Target, ACP S-malonyltransferase from Bacteria (possibly one domain of it): MEKPHSPRIFKLLIDHNIEGWAVRLWDTIVSEDWLELYPLEMLMFIDVGLEDTANDREVWRFAQANEMILLTSNRNMDGEDSLETTLRQENTLTSLPVLTIALIERLEEREFRERCAERLMEIILYIEKYLGVARLYIP
Starting design, a 79-residue minibinder: MDYFAKADEEERTLTVYPLDGGPQLIYIIPSDLSDEMFEKIMEFLEEYSDGGIMSDEQLDFLLKFMEELEEEEAKSLNN

The two are predicted to dock like this:
Amino acid sequence: MEKPHSPRIFKLLIDHNIEGWAVRLWDTIVSEDWLELYPLEMLMFIDVGLEDTANDREVWRFAQANEMILLTSNRNMDGEDSLETTLRQENTLTSLPVLTIALIERLEEREFRERCAERLMEIILYIEKYLGVARLYIP
Amino acid sequence: MDYFAKADEEERTLTVYPLDGGPQLIYIIPSDLSDEMFEKIMEFLEEYSDGGIMSDEQLDFLLKFMEELEEEEAKSLNN
Repeated sequence: MEKPHSPRIFKLLIDHNIEGWAVRLWDTIVSEDWLELYPLEMLMFIDVGLEDTANDREVWRFAQANEMILLTSNRNMDGEDSLETTLRQENTLTSLPVLTIALIERLEEREFRERCAERLMEIILYIEKYLGVARLYIP
Repeated sequence: MDYFAKADEEERTLTVYPLDGGPQLIYIIPSDLSDEMFEKIMEFLEEYSDGGIMSDEQLDFLLKFMEELEEEEAKSLNN
């Protein structure tokens, strides 16, 4: 059985904890006309039926199974179901990367949002280059 | 668990290979750091430039160290 091809429209899954900040980033992506070049969907947990209480392993697995790129500020290493533990145990050479914004509050700065948007769109355009990367820090 | 770890300064990557034969992990180092902060990360990783053994604890330390450097840099820009 052949593996699915990369989706024609890329899907970015937004970690629940950063939904408000992600809207600020999306507004920048739209205002700078990136979507005219590279189709992208931004999906919140409610859009895909994930519970807000889903643990990191469940979220990561969901993203991988649905060919979604997870955007988060979560650097948690504590616990068997933490994101970092999940990555160390389950990431493969074909996994989509987790995009991590370490200091999420900096998205209130225009230049920071613009750098994040540019980097995110570059990663999406060249996603084949980043397959297997467990964690990719942006901007 | 222990990994064979190899750092590549030019590519800004750390690749770790689990010694138990599991799949490799690639971490791409933050690009939005000053040269000074990036150099501190590379000084930590220098012993892995030709490959070396890294423990879970050393990997944990690196990831926390990078977070601390990012926080320090953010403070200098916004304070």

The site on the target combined helix residues (including Glu84, Arg88, Arg106 and Arg115), loop residues (including Arg75, Met77, Leu103 and Val133) and a short strand, Arg135 to Tyr137. In the starting model, the binder's strand 3 ran along target residues 133 to 137: Ile26 and Ile28 made backbone hydrogen bonds there, and Tyr27 reached Glu84. The binder's helix 2 covered Arg75, Met77 and Arg88, while Asp32, in a loop, formed salt bridges with Arg106 and Arg115.

Structures and binding outcomes alike were computed, the latter from how a structure prediction model judged the interface; nothing was measured. Each design below started from the best design so far.

## Design 1: Leu59→Gly + Leu77→Lys + Asn78→Tyr

All three substitutions were in helix 2. Leu59 lay against the target's Arg88, Leu77 only grazed Arg106, and Asn78, near the binder's C-terminus, had no lasting contact.

Relative to the best design so far, the trio was predicted to weaken the association with the target by a large margin, and it was dropped. The model no longer placed the binder confidently, so there were no new contacts to read. Glycine has no side chain to cover Arg88 and tends to loosen a helix, which may have contributed, but the three effects cannot be separated.

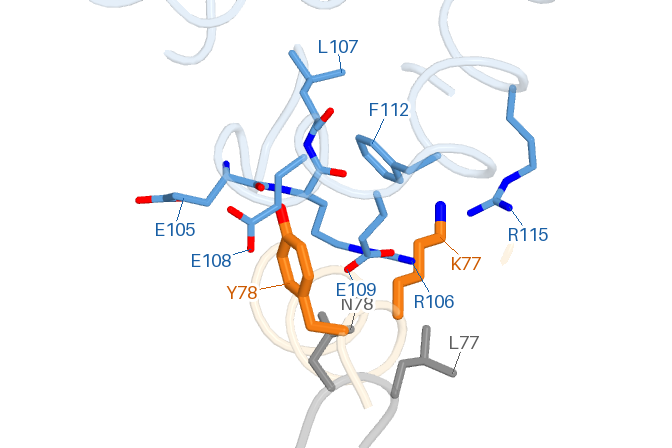
Leu77→Lys and Asn78→Tyr laid onto the earlier pose, near Arg106 and Glu109 of the target (old side chains gray, new ones orange, target residues blue). Here and below, any dashes link polar atoms that lie close in one sampled model; some don't hold up in repeat predictions, and the text doesn't count them.

## Design 2: Asp60→Phe

Asp60, on helix 2, touched the target's Met77 and formed a salt bridge with Arg88.

Looked at Asp60→Phe on its own. Predicted call: much reduced binding. The starting design stayed in place. No trustworthy position emerged for Phe60. The likely reason is charge: phenylalanine could still offer Met77 a nonpolar surface, but it cannot form a salt bridge with Arg88.

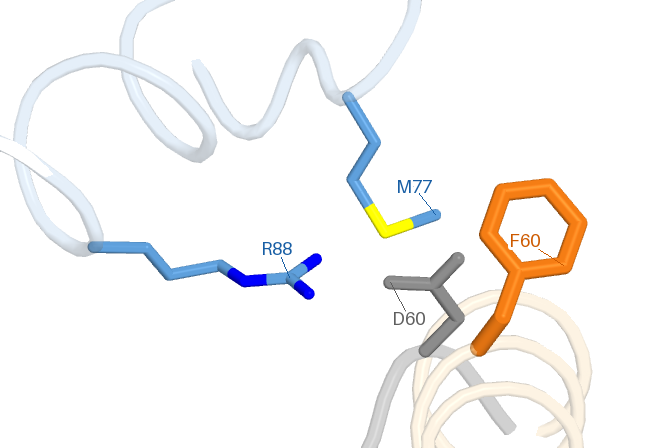
Asp60→Phe beside Met77 and Arg88 of the target.

## Design 3: Tyr27→His + Asp56→Leu + Asp60→Ser

Tyr27, in strand 3, packed against the target's Glu84 and hydrogen-bonded to it. Asp56 and Asp60, on helix 2, both formed salt bridges with Arg88, and Asp60 also touched Met77.

Tyr27→His + Asp56→Leu + Asp60→Ser: a far worse binder, by prediction, and not kept. The modelled complex was too uncertain to show what replaced the old contacts. Losing both negative charges facing Arg88 probably hurt, though the change at Tyr27 may have done as much.

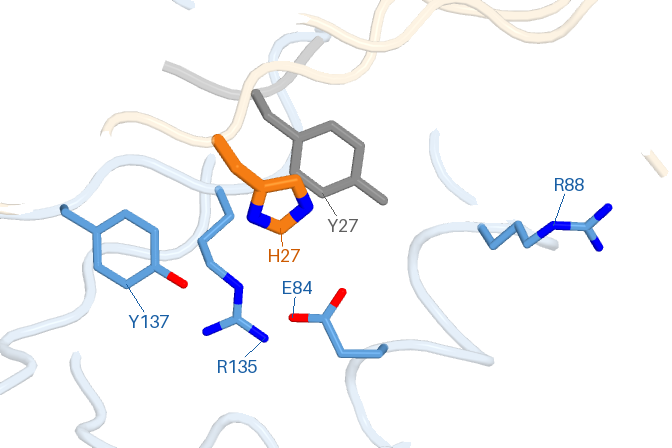
Tyr27→His near Glu84, Arg88, Arg135 and Tyr137 of the target.

## Design 4: Tyr27→Leu + Leu59→Ala

Tyr27 again started with its packing and hydrogen bond to Glu84, and Leu59 with its packing on Arg88.

Following Tyr27→Leu + Leu59→Ala, this binder was predicted to bind the target far more weakly, so neither substitution was carried forward. Confidence in the pose was lost here too. Leucine cannot hydrogen-bond to Glu84, and alanine offers Arg88 less surface than leucine; either loss, or both, could lie behind the result.

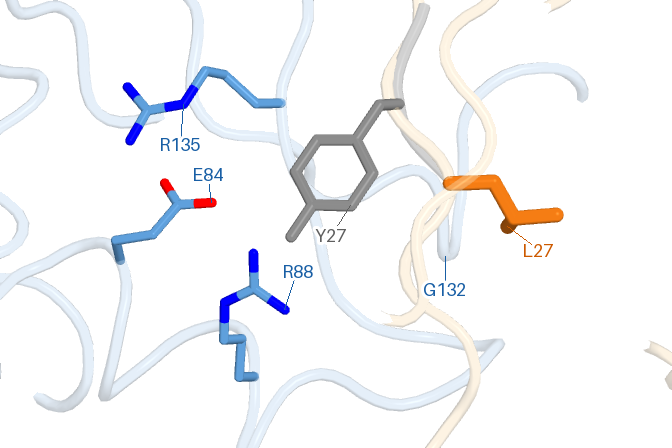
Tyr27→Leu near Glu84, Arg88, Gly132 and Arg135 of the target.

## Design 5: Glu71→Lys

Glu71 sat in a run of glutamates toward the end of helix 2 and made only slight contact with the target's Leu103.

Relative to the best design so far, Glu71→Lys was predicted to strengthen the association with the target. It became the new best design, with Lys71 carried forward. Lys71 touched Leu103 as lightly as Glu71 had, while neighboring Glu70 now packed against Leu103. These contacts explain little. One possible reason is that a positive charge eased the repulsion among the crowded glutamates.

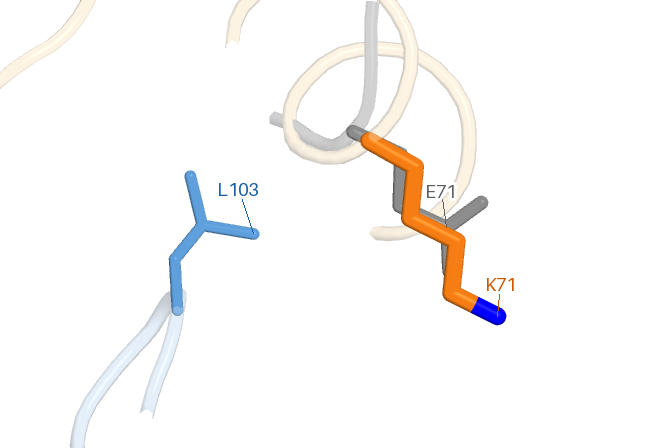
Glu71→Lys beside Leu103 of the target.

## Design 6: Tyr27→Phe + Lys71→Asp

Tyr27 hydrogen-bonded to Glu84 and packed against both Glu84 and Arg135 of the target. Lys71, newly introduced, grazed Leu103.

Looked at Tyr27→Phe + Lys71→Asp. Predicted call: much reduced binding. Tyr27 and Lys71 were retained. The model gave no dependable pose. Phenylalanine keeps the aromatic ring but not the hydroxyl, so the lost hydrogen bond to Glu84 is a plausible cause. Returning a negative charge to position 71 is another, and this pair cannot tell them apart.

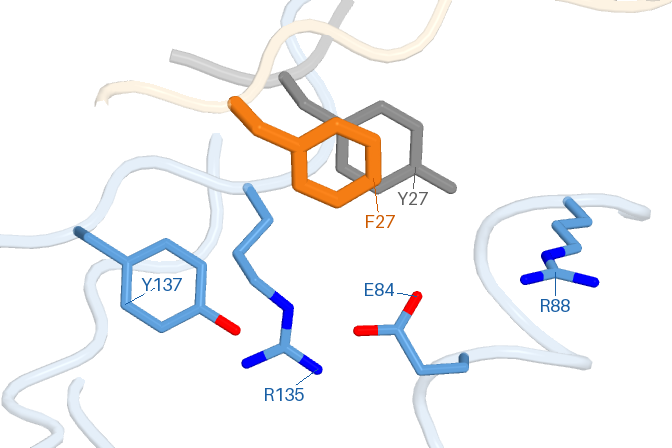
Tyr27→Phe near Glu84, Arg88, Arg135 and Tyr137 of the target.

## Design 7: Glu70→Asn

Glu70, on helix 2, formed a salt bridge with the target's Arg75 and packed against Ala102 and Leu103.

Glu70→Asn: a far worse binder, by prediction, and Glu70 stayed. The interface could not be modelled with confidence. Asparagine is polar but uncharged, so the loss of the salt bridge to Arg75 is the likeliest reason. As a single substitution, the effect belongs to this position.

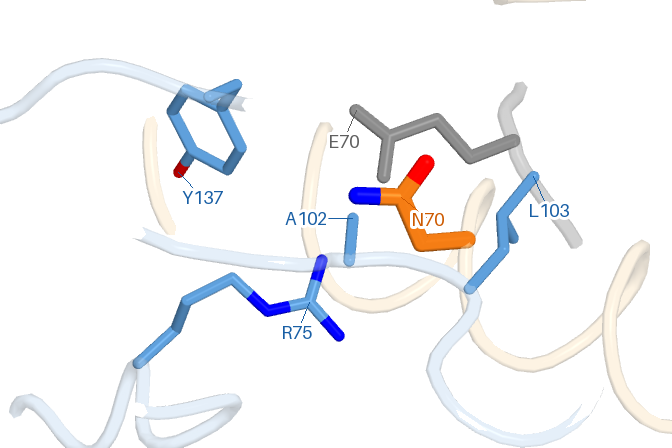
Glu70→Asn near Arg75, Ala102, Leu103 and Tyr137 of the target.

## Design 8: Ile26→Ser + Asp56→Glu

Ile26, in strand 3, packed on the target's Val133 and made a backbone hydrogen bond to Ala134. Asp56, on helix 2, held a salt bridge with Arg88.

Following Ile26→Ser + Asp56→Glu, this binder was predicted to bind the target more strongly, and both substitutions were carried forward. Ser26 still packed on Val133, and its backbone now bonded to Arg135 as well as Ala134. Glu56 kept the salt bridge to Arg88, and the backbone of Ser31 gained a hydrogen bond to that of Pro139. The added backbone bonds may account for the gain, but credit cannot be divided between the two substitutions.

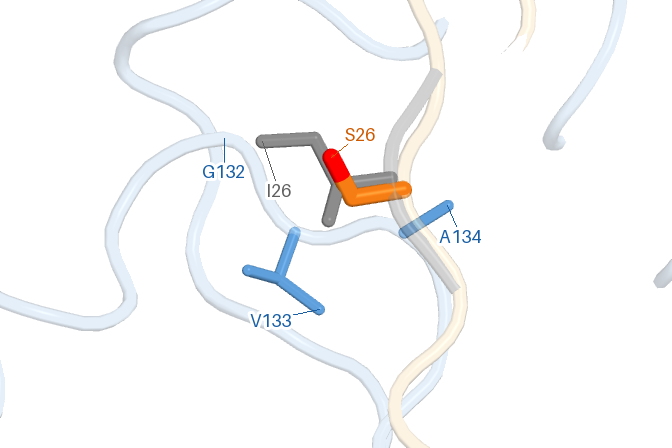
Ile26→Ser beside Gly132, Val133 and Ala134 of the target.

## Design 9: Phe4→Leu + Ile28→Ala + Glu67→Gln

Phe4, in strand 1, had no steady target contact. Ile28, in strand 3, packed on the target's Tyr130, Val133 and Leu136 and made backbone hydrogen bonds to Arg135 and Tyr137. Glu67, on helix 2, packed on Arg75.

Relative to the best design so far, the three together were predicted to weaken the association with the target by a large margin, and were dropped. Ala28 touched only Tyr137, and both of its backbone bonds were gone, as were those from Ser26 to Arg135 and from Ser31 to Pro139. Gln67 still lay on Arg75. Alanine's small side chain probably left the nonpolar patch uncovered, though the other two substitutions may have played a part.

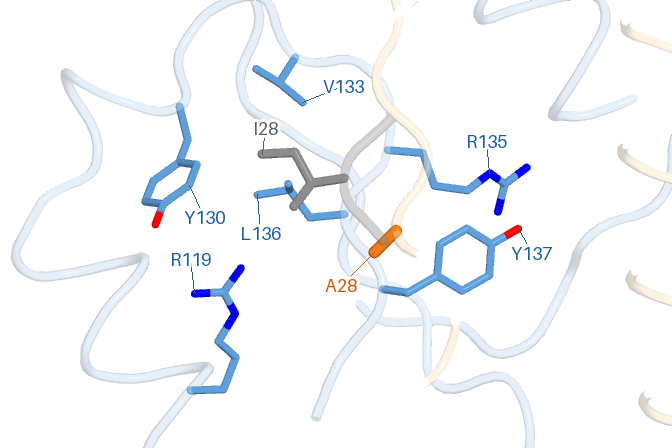
Ile28→Ala near Arg119, Tyr130, Val133, Arg135, Leu136 and Tyr137 of the target.

## Design 10: Leu25→Phe + Ser26→Glu

Leu25, in strand 3, packed on the target's Arg88, Asn91 and Ala134. Next to it, Ser26 packed on Val133 and made backbone hydrogen bonds to Ala134 and Arg135.

Looked at Leu25→Phe + Ser26→Glu. Predicted call: much reduced binding. Leu25 and Ser26 remained. No reliable pose was found. A charged glutamate suits nonpolar Val133 poorly, which may be part of the reason; the larger ring at position 25 could equally have contributed.

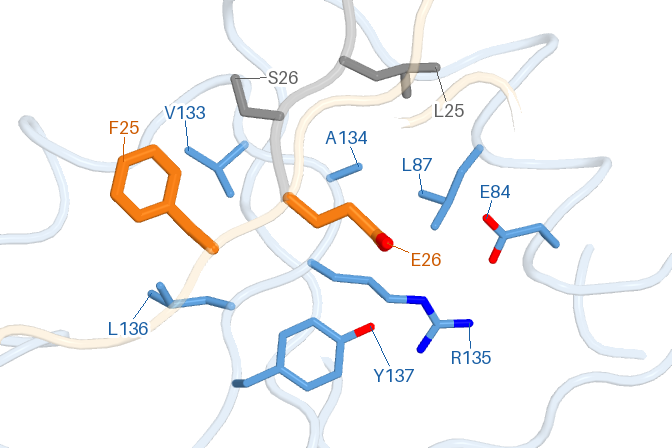
Leu25→Phe and Ser26→Glu near Glu84, Leu87 and residues 133 to 137 of the target.

## Design 11: Asn78→Ser

Asn78, near the end of helix 2, had no steady contact with the target.

Asn78→Ser: no real change in binding, by prediction. The substitution was not carried forward. Ser78 made no steady contact either, which fits a swap of one small polar residue for another outside the interface.

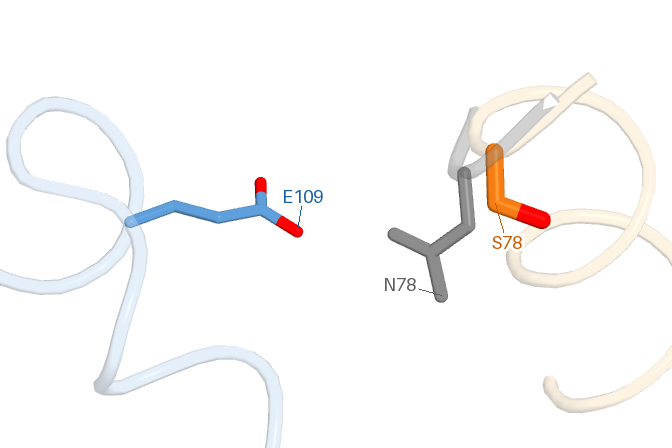
Asn78→Ser, with Glu109 the nearest target residue drawn.

## Design 12: Ile28→Ser

Ile28 was substituted alone this time. It packed on the target's Tyr130, Val133 and Leu136, with backbone hydrogen bonds to Arg135 and Tyr137.

Following Ile28→Ser, this binder was predicted to bind the target more weakly, and Ile28 was kept. Ser28 held its backbone bond to Arg135, and its side chain hydrogen-bonded to the backbone of Tyr137. It still touched Leu136 but no longer Tyr130 or Val133. The small polar side chain probably covered too little of this nonpolar patch.

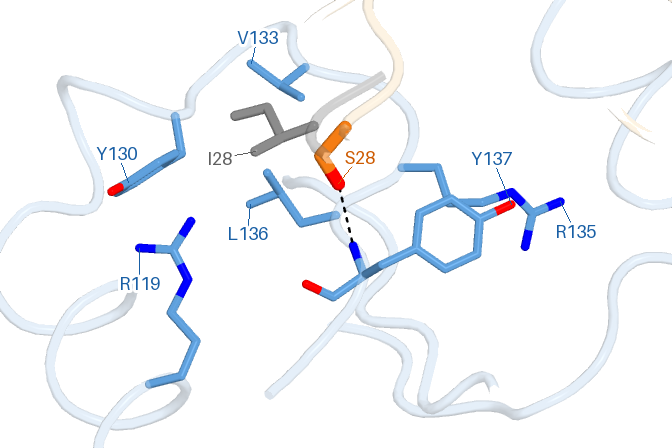
Ile28→Ser near Arg119, Tyr130, Val133, Arg135, Leu136 and Tyr137 of the target.

## Design 13: Ile28→Tyr + Ile29→Tyr

Ile28 had the contacts just described. Ile29, the next residue, only brushed the target's Tyr137.

Relative to the best design so far, the pair was predicted to leave the association with the target essentially unaltered, so both isoleucines stayed. Tyr28 kept every contact Ile28 had made, including both backbone bonds, and Tyr29 still only brushed Tyr137. Tyrosine's large aromatic ring seems able to cover the same patch.

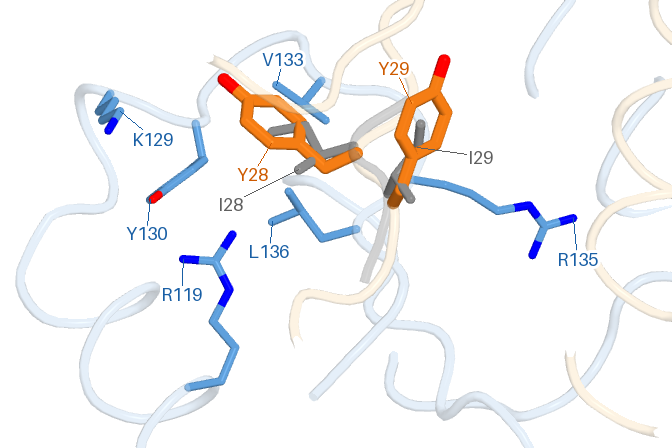
Ile28→Tyr and Ile29→Tyr near Arg119, Lys129, Tyr130, Val133, Arg135 and Leu136 of the target.

## Design 14: Glu56→Trp + Met66→Tyr

On helix 2, Glu56 held the salt bridge with the target's Arg88, and Met66 packed on Tyr137.

Looked at Glu56→Trp + Met66→Tyr. Predicted call: much reduced binding. Neither was kept. The model could not settle on a pose. Tryptophan carries no charge to pair with Arg88, a likely factor, but the share due to Met66→Tyr is unknown.

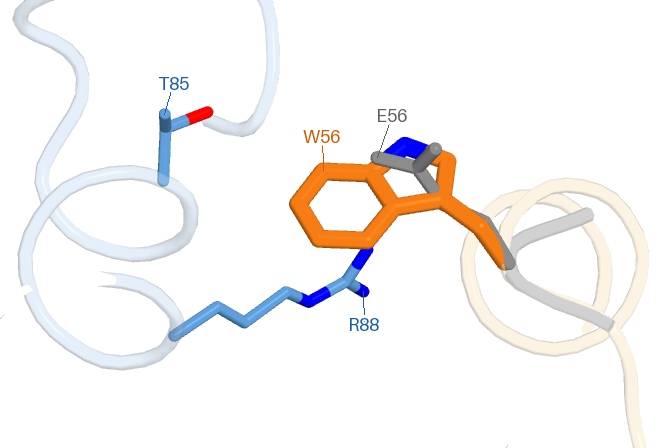
Glu56→Trp beside Thr85 and Arg88 of the target.

## Design 15: Met42→Gln + Ala74→Leu

Met42, in helix 1, had no steady target contact. Ala74, on helix 2, touched the target's Leu103 only lightly.

Met42→Gln + Ala74→Leu: a better binder, by prediction, and both substitutions were carried forward. Leu74 now packed on Leu103, as did Glu73, while Ser26 lost its packing on Val133. Gln42 still touched nothing on the target. The larger nonpolar side chain at position 74 may have helped, but Met42→Gln was not tested separately.

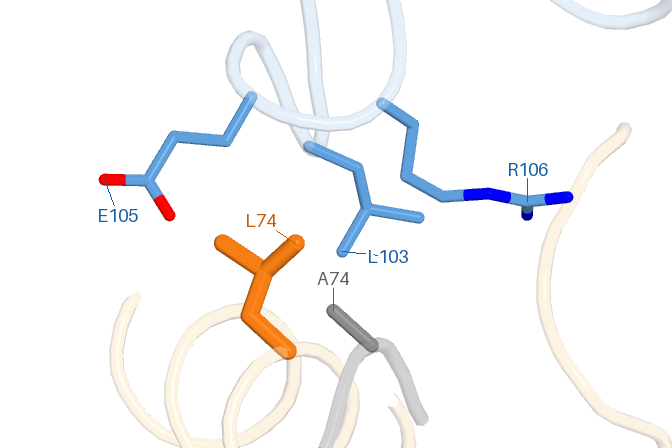
Ala74→Leu near Leu103, Glu105 and Arg106 of the target.

## Design 16: Tyr17→Glu

Tyr17, in strand 2, had no steady contact with the target.

Following Tyr17→Glu, this binder was predicted to bind the target more weakly, and Tyr17 was retained. Glu17 made no contact either; the one listed loss was Glu73's packing on Leu103, far along the chain. The contacts do not explain the result.

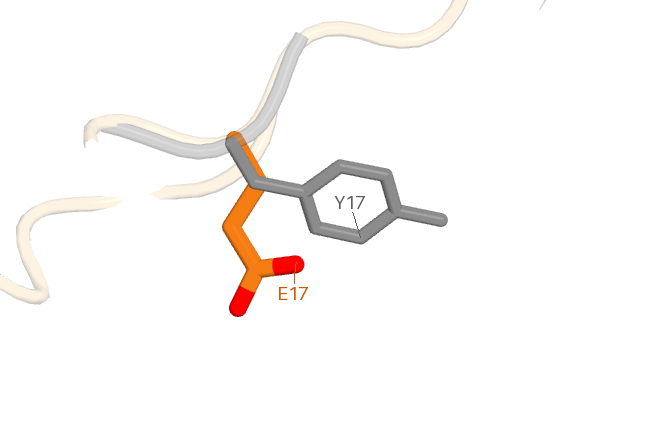
Tyr17→Glu, with no target residue close enough to be drawn.

## Design 17: Lys64→Arg + Glu68→Lys + Leu74→Ala

All three were on helix 2. Lys64 packed on the target's Met77, Glu68 had no steady contact, and Leu74 packed on Leu103.

Relative to the best design so far, the trio was predicted to strengthen the association with the target, and all three were carried forward. Arg64 still packed on Met77, and Lys68 remained without steady contact. Ala74 only grazed Leu103 and Arg106, but Lys71 now packed on Leu103 and Tyr27 on Tyr137. Pro30 and Glu70 lost contact with Ala102, as did Asp32 with Phe112. With gains and losses mixed, the contacts do not show which substitution mattered.

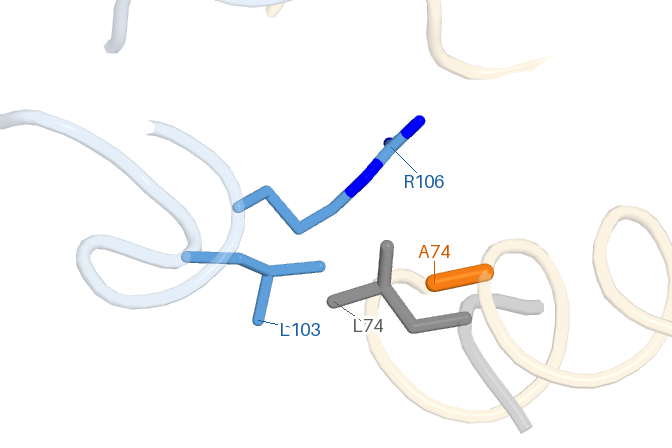
Leu74→Ala near Leu103 and Arg106 of the target, with the old binder laid onto the new pose.

## The final design

Design 17 ended as the best, predicted to bind far better than the starting design. It differed from the start by Ile26→Ser, Met42→Gln, Asp56→Glu, Lys64→Arg, Glu68→Lys and Glu71→Lys; position 74 was alanine again.

Final design: MDYFAKADEEERTLTVYPLDGGPQLSYIIPSDLSDEMFEKIQEFLEEYSDGGIMSEEQLDFLLRFMEKLEKEEAKSLNN

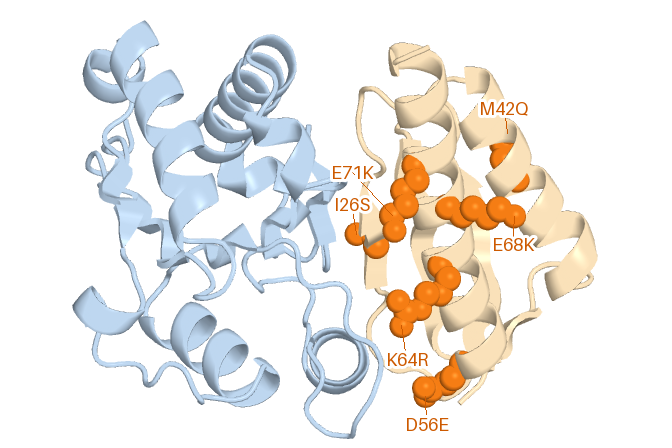
The whole final complex, target pale blue and binder pale orange, with the side chains that differ from the start as orange spheres.

## What this target wants from a binder

The predictions favor negative charges on helix 2 facing the target's arginines. Asp60 for Arg88 and Glu70 for Arg75 have the clearest support, since replacing either alone was predicted to be very costly. An acid at position 56 also looks valuable: glutamate kept the salt bridge to Arg88, while leucine and tryptophan appeared only in failing combinations.

On strand 3, position 28 favors a large side chain that covers Tyr130, Val133 and Leu136. Isoleucine and tyrosine scored alike, while serine alone was worse and alanine fared badly in a combination. Tyrosine is the safest choice at 27, where histidine, leucine and phenylalanine all failed, though always alongside other changes. Serine suited position 26 in a successful pair; glutamate there was part of a failed one. Leu59 is best kept, with the same caution.

Not every acid on helix 2 helps: lysine was predicted to be better than glutamate at position 71. At 74, leucine and alanine each arrived in an improving combination, so neither is clearly preferred. Residues away from the target still deserve care, as Tyr17 showed, whereas Asn78→Ser made no real difference.